# Editing a nanobody against a putative pterin-4-alpha-carbinolamine dehydratase

The target was a bacterial protein annotated as a putative pterin-4-alpha-carbinolamine dehydratase. The site lay at the N-terminal end of the chain shown, where a helix leads through a loop into a strand.

Target sequence: MNSDTIAERLRGLAGWSLSGNAIAKEFRFPDFDAAMAFVNAVADIAREEDHHPDLEVGYSRVRVSYTTHSAGGLSERDFASATRVEQLPGR

The binder was a nanobody of 121 residues.

Starting sequence: EVQLVESGGGTVQPGGSLRLSCEVSGTAFRIIDMGWDRQAPGKQRELVATINSKGKIKYADSVKGRFAISRDKDKNTVYLEMNNLKPEDTAVYYCDVLALILERNGKVFSWGQGTQVTVSS

Co-folded model of the target and the binder:
């Protein structure tokens, strides 16, 4: 996926950044229960899409990262999954 | 790793002008693509203007003819000249950058922290 396409797709995903071969965003929550509810919703998306993120879960924050190892970097699946995450209520 | 700092925001009357700046800093990097986005209270962030690696410029329809994006490669800075400002232009303005980190030969995409622009009578 070339640089112009990457920039274009990331501009459509407010707050998502690129580092290395992954896109990522940190989500913040009022408490741990809210963070875990979000984690479980992201897990549901991963099961439905058969495309799994890396997750970093803190007390009141969750960092969601997508990459496609079989593509050696980013693929349309990474952006599709991130878009699904952005559609979750109460994020 | 790059850091973006927006500046130049403020309060102006309708019809006024402002010039926003975004300075990109970091160690051993090269800027590939740059852009400006904005987010008004209660609204989704929207694209304002971009300048890609080949120098091609795009604008949102709502700002065409009023805003101009430009880039100073010597200072790693992108500008947004905003003219004939309207109340609907009131928002936090964010710059974004796609850069190559030369040490790792890797790309990063980052957003700035934003600068407030307020257009009020």

Residues are numbered sequentially along each chain, not by an antibody scheme. Every structure and every effect on binding described here was predicted by a computer model, and none was measured.

In the starting model, the binder's Leu47, Thr50, Asp96 and Trp111 gathered around target Arg11, with Asp96 forming a salt bridge. In CDR3, binder Lys107 and Phe109 made backbone hydrogen bonds to target Gly20 and Leu18. Each design was made from the best design so far and compared with it.

## Arginine in place of Asn52

With arginine in place of Asn52 in the binder's CDR2, computed binding went down. The asparagine had only grazed target Asp4, and the variant could not be placed reliably on the target. Arginine might seem a natural partner for aspartate, but a salt bridge needs suitable geometry as well as opposite charges. The edit was dropped.

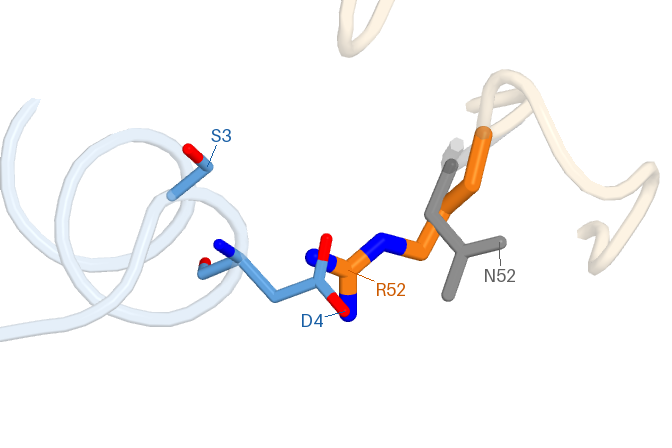
Arginine in place of binder Asn52 is overlaid on the earlier pose near target Ser3 and Asp4, with the old side chain gray, the new one orange and target residues blue. Only one of the repeated predictions is pictured each time, with dashes for its possible hydrogen bonds; some don't hold up in repeat predictions, and the text doesn't count them.

## Tryptophan in place of Phe109

Tryptophan in place of Phe109, in the binder's CDR3, ranked worse. The phenyl ring had rested against target Ala7, Leu10 and Leu18, a nonpolar patch between helix and strand. No dependable pose emerged for the variant, perhaps because the larger, partly polar indole fitted that patch poorly. Phenylalanine stayed.

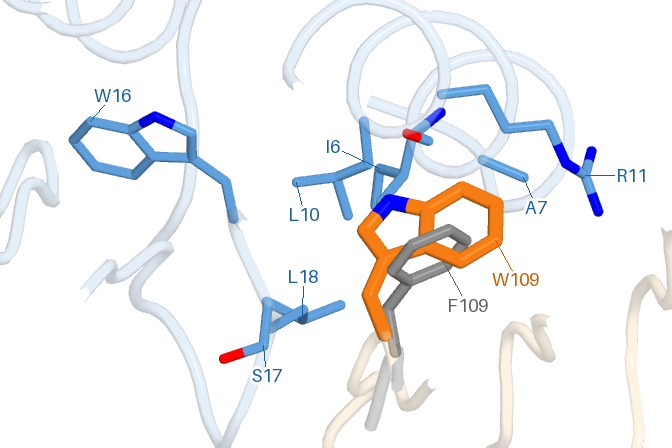
Tryptophan in place of binder Phe109 is laid onto the earlier pose beside target Ala7, Leu10 and Leu18.

## Alanine in place of Gly35

Alanine in place of the binder's CDR1 residue Gly35 gave a poorer predicted binder and was discarded. The glycine had lain at the edge of contact with target Arg11, and the variant's binding mode was uncertain. Even a methyl group may have crowded the space around that arginine.

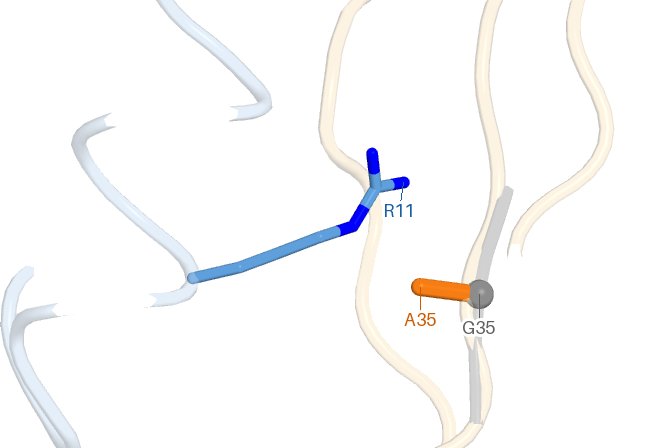
Alanine in place of binder Gly35 is superimposed on the earlier pose next to target Arg11.

## Tyrosine in place of Gly106

Predicted affinity was higher with tyrosine in place of Gly106 in the binder's CDR3. The glycine had made no lasting contact, whereas the tyrosine lay against target Ser19 and Gly20. A flat ring can cover the exposed surface around such small residues, which probably outweighed the loss of a hydrogen bond from binder Ser53 to target Asp4. This became the best design so far.

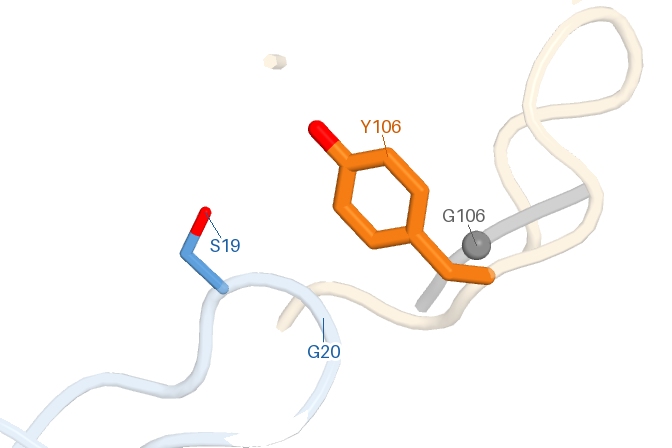
Tyrosine in place of binder Gly106 is shown with target Ser19 and Gly20.

## Glutamate in place of Ile32 and Thr50, alanine in place of Met34

The next design put glutamate in place of binder Ile32, alanine in place of Met34 and glutamate in place of Thr50, and it ranked far worse. Ile32 had brushed target Ser3, the Met34 backbone had hydrogen-bonded to target Arg11, and Thr50 had leaned on the same arginine. The model found no convincing complex, and this design alone could not show which edit was responsible. The set was rejected.

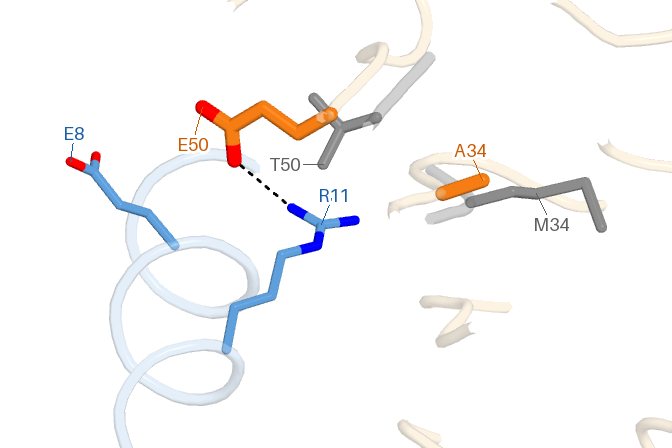
Glutamate in place of binder Thr50 and alanine in place of Met34 are shown with target Glu8 and Arg11.

## Glutamate in place of Thr50

On its own, glutamate in place of binder Thr50 also sent computed binding far down. The threonine's contact with target Arg11 gave way to an unresolved pose, so this CDR2 edit was enough to cause a large drop. Binder Asp33 and Asp96 already paired with that arginine, and a third carboxylate may have concentrated too much negative charge there. Threonine was retained.

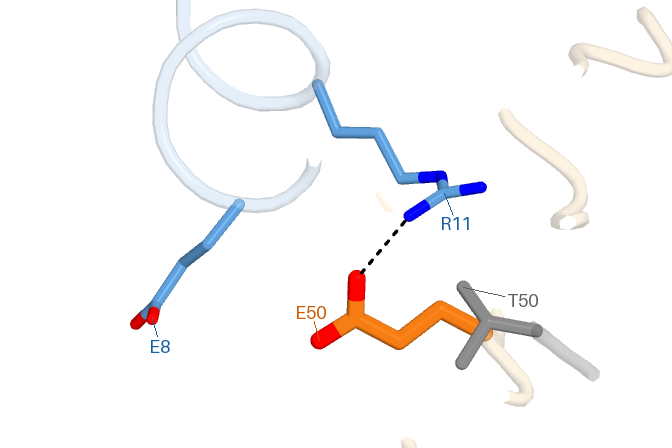
Glutamate in place of binder Thr50 appears with target Glu8 and Arg11.

## Alanine in place of Met34

Alanine in place of Met34 alone, in the binder's CDR1, left predicted affinity about the same. The hydrogen bond to target Arg11 came from the backbone and survived the shorter side chain. The methionine side chain seemed to contribute little, and the best design so far was unchanged.

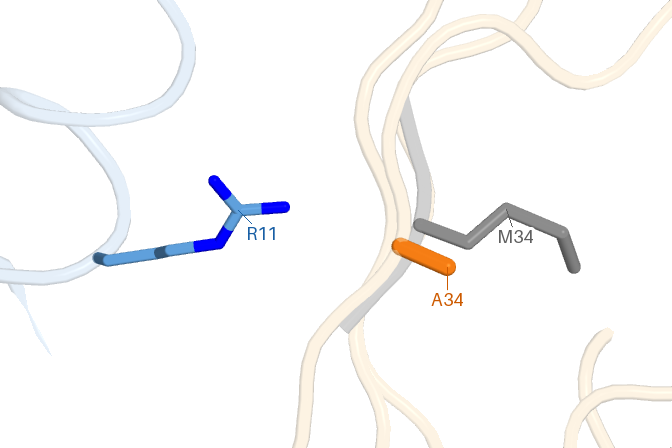
Alanine in place of binder Met34 is drawn beside target Arg11.

## Tyrosine in place of Phe109

Tyrosine in place of binder Phe109 was far inferior by the score and was not kept. It left no trustworthy pose, where phenylalanine had fitted against target Ala7, Leu10 and Leu18. Tyrosine adds only a hydroxyl, but burying one without a partner is costly. Together with the tryptophan result, this suggested a patch with little room for extra size or polarity.

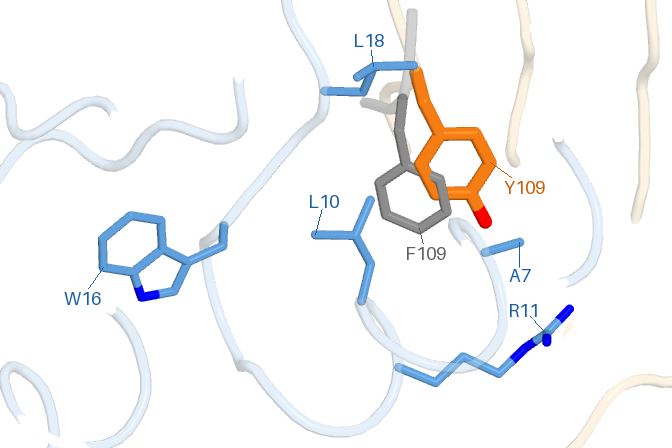
Tyrosine in place of binder Phe109 is shown among target Ala7, Leu10, Arg11, Trp16 and Leu18.

## Glutamate in place of Ile32, asparagine in place of Asp33, alanine in place of Met34

Three CDR1 edits, glutamate in place of Ile32, asparagine in place of Asp33 and alanine in place of Met34, together gave a better predicted binder. Binder Glu32 now lay against target Ser3 and hydrogen-bonded to it. Binder Asp33 had formed a salt bridge with target Arg11 but sat near the like charge of target Asp4. Neutral Asn33 hydrogen-bonded to both and still touched target Ala7, while binder Ala34 only skimmed the arginine.

Elsewhere, binder Asn52 gained packing and a hydrogen bond with target Asp4, and binder Leu98 reached target Ile6. Contacts from binder Arg45 to target Ala14 and from binder Trp111 to the target Trp16 backbone were lost. Relief of charge repulsion was a plausible reason for the gain, though the credit could not be divided. All three edits were carried forward.

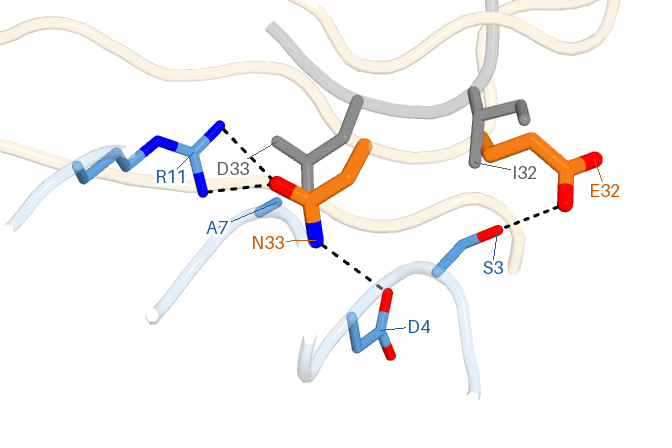
Asparagine in place of binder Asp33 and glutamate in place of Ile32 are shown with target Ser3, Asp4, Ala7 and Arg11.

## Lysine in place of Leu98

Computed binding fell steeply with lysine in place of Leu98 in the binder's CDR3. Leucine had nestled against Ser3, Ile6 and Ala7 on the target helix, and the variant had no settled pose. A charged amine was probably ill suited to this largely nonpolar surface, and the edit was dropped.

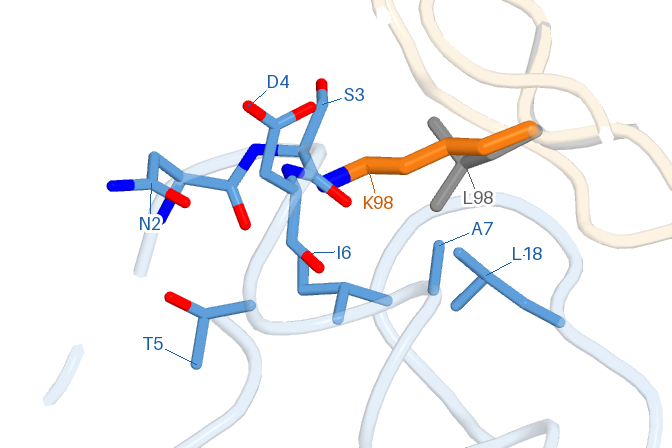
Lysine in place of binder Leu98 is overlaid on the earlier pose near target Ser3, Ile6 and Ala7.

## Glutamine in place of Asn52

Glutamine in place of binder Asn52 ranked about level with the best design so far. It still touched target Asp4 but lost the hydrogen bond, while binder Ser53 gained bonds to that aspartate, including one through backbone. The exchange apparently balanced out, and asparagine stayed.

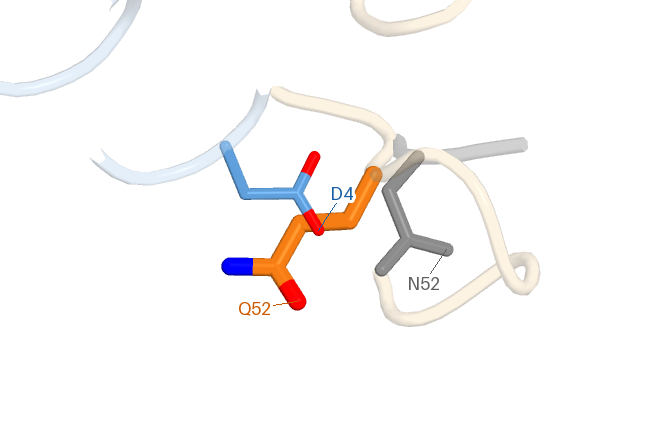
Glutamine in place of binder Asn52 is pictured with target Asp4.

## Proline in place of Leu98

Proline in place of binder Leu98 made a much poorer predicted binder, with no reliable placement on the target. Proline lacks leucine's reach toward target Ser3, Ile6 and Ala7, and it also restricts the backbone and removes an amide hydrogen. Any of these could have mattered. Leucine was kept.

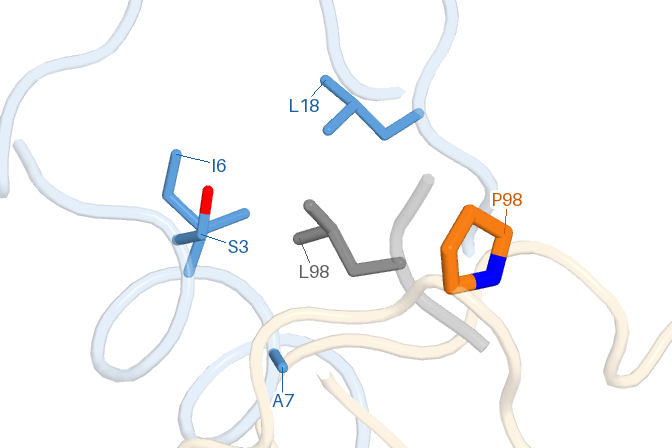
Proline in place of binder Leu98 is laid onto the earlier pose with target Ser3, Ile6, Ala7 and Leu18.

## Leucine in place of Gly35 and Phe109, methionine in place of Leu98

Leucine in place of binder Gly35, methionine in place of Leu98 and leucine in place of Phe109 together ranked far worse and were discarded. The variant could not be docked with any certainty. It added bulk near target Arg11 and reshaped both side chains that had met target Ala7. No single edit could be blamed, but keeping all three positions nonpolar was not sufficient.

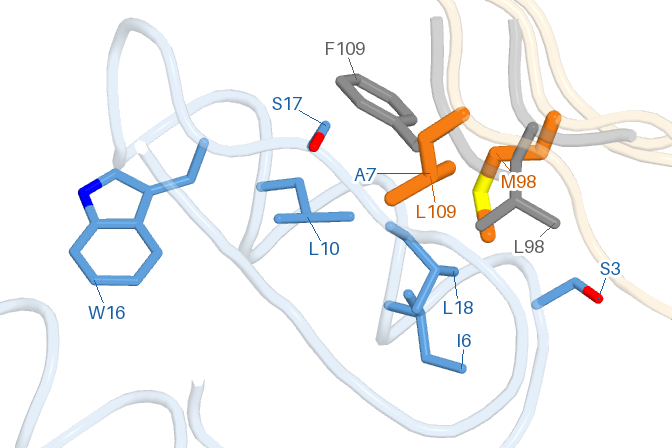
Leucine in place of binder Phe109 and methionine in place of Leu98 are superimposed on the earlier pose near target Ile6, Ala7, Leu10 and Leu18.

## Serine in place of Asn33, isoleucine in place of Leu98, tyrosine in place of Phe109

Predicted affinity was much lower with serine in place of binder Asn33, isoleucine in place of Leu98 and tyrosine in place of Phe109. No clear pose remained. Serine may have been too short to link target Asp4 and Arg11, but the tyrosine had already caused a large drop by itself, so little could be learned about the other two edits. None was kept.

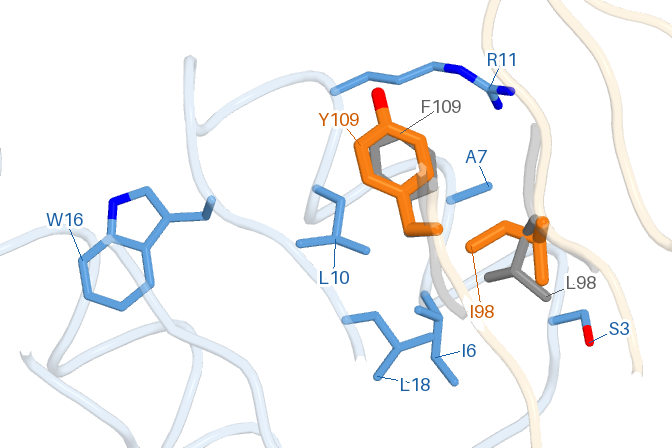
Tyrosine in place of binder Phe109 and isoleucine in place of Leu98 are shown with target Ile6, Ala7, Leu10 and Leu18.

## Lysine in place of Glu32, valine in place of Asn33, isoleucine in place of Leu98

A design with lysine in place of binder Glu32, valine in place of Asn33 and isoleucine in place of Leu98 was far inferior by the score. Its pose was undetermined. The edits reversed the charge beside target Ser3, removed the amide that had bonded to target Asp4 and Arg11, and moved a branch point next to target Ile6. Their effects could not be separated, and all were rejected.

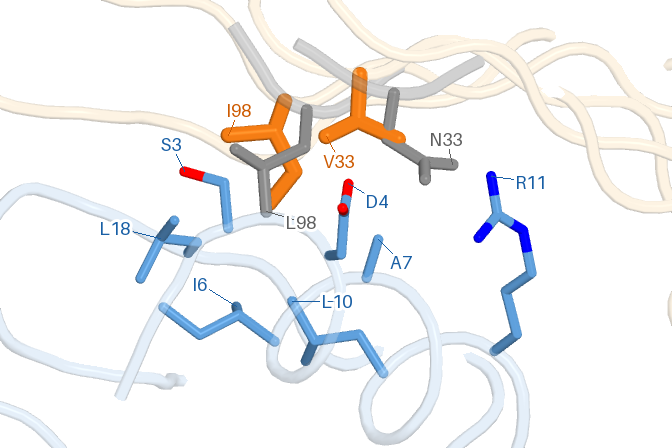
Isoleucine in place of binder Leu98 and valine in place of Asn33 appear with target Ser3, Asp4, Ile6, Ala7 and Arg11.

## Leucine in place of Asn52

With leucine in place of binder Asn52, computed binding was essentially unchanged. Leucine touched target Asp4 without hydrogen-bonding, and binder Ser53 again took up bonds to it. Binder Thr50 also gained a hydrogen bond to target Arg11. As with glutamine, the asparagine's own bond seemed dispensable, but the edit offered no advantage and was not adopted.

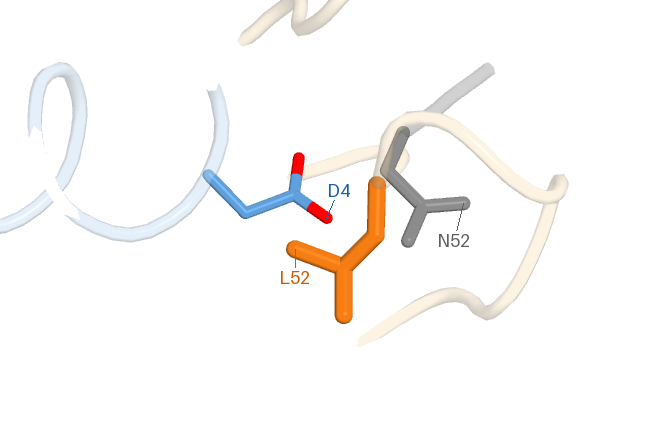
Leucine in place of binder Asn52 is drawn next to target Asp4.

## Glutamate in place of Thr50, with the edited CDR1

Glutamate in place of binder Thr50, now alongside Glu32, Asn33 and Ala34, ranked better and was kept. It preserved the contact with target Arg11 and added a salt bridge, despite lying near the like charge of target Asp4. Binder Ser53 replaced Asn52 as hydrogen-bond partner to that aspartate, and binder Arg45 returned to target Ala14.

This design differed from the earlier, much poorer one carrying Glu32, Ala34 and Glu50 only by asparagine in place of Asp33. The glutamate therefore seemed useful once that nearby negative charge was gone. An edit's predicted value can reverse with its neighbors.

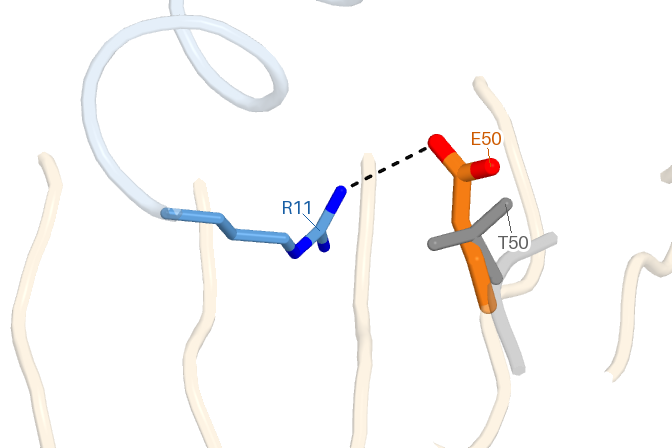
Glutamate in place of binder Thr50 is shown with target Arg11.

## The resulting design

The best design overall carried Glu32, Asn33, Ala34, Glu50 and Tyr106. It ranked far better than the start, although its predicted interface was only moderately certain.

Final sequence: EVQLVESGGGTVQPGGSLRLSCEVSGTAFRIENAGWDRQAPGKQRELVAEINSKGKIKYADSVKGRFAISRDKDKNTVYLEMNNLKPEDTAVYYCDVLALILERNYKVFSWGQGTQVTVSS

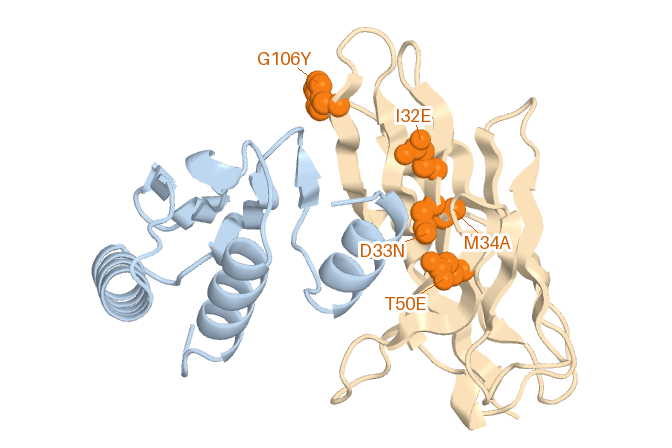
The whole final complex is shown with the target pale blue, the binder pale orange and the side chains that differ from the start as orange spheres.

## What this target wanted from a binder

The predictions favored a closely fitted nonpolar center, with binder Phe109 against target Ala7, Leu10 and Leu18, and binder Leu98 against target Ser3, Ile6 and Ala7. Tryptophan or tyrosine at 109 and lysine or proline at 98 were choices to avoid. At the rim, they favored tyrosine at binder position 106, near target Gly20. Binder Lys107 and Trp111 held backbone contacts along this side, though neither was varied.

Around target Arg11, the predictions favored two carboxylates, binder Asp96 and Glu50, with neutral Asn33 linking the arginine to target Asp4. They disfavored combining Glu50 with Asp33, or enlarging binder Gly35. Binder Glu32 suited target Ser3 but was never tested alone. Binder position 34 accepted methionine or alanine, and position 52 accepted asparagine, glutamine or leucine, while arginine there lowered predicted affinity in the starting design.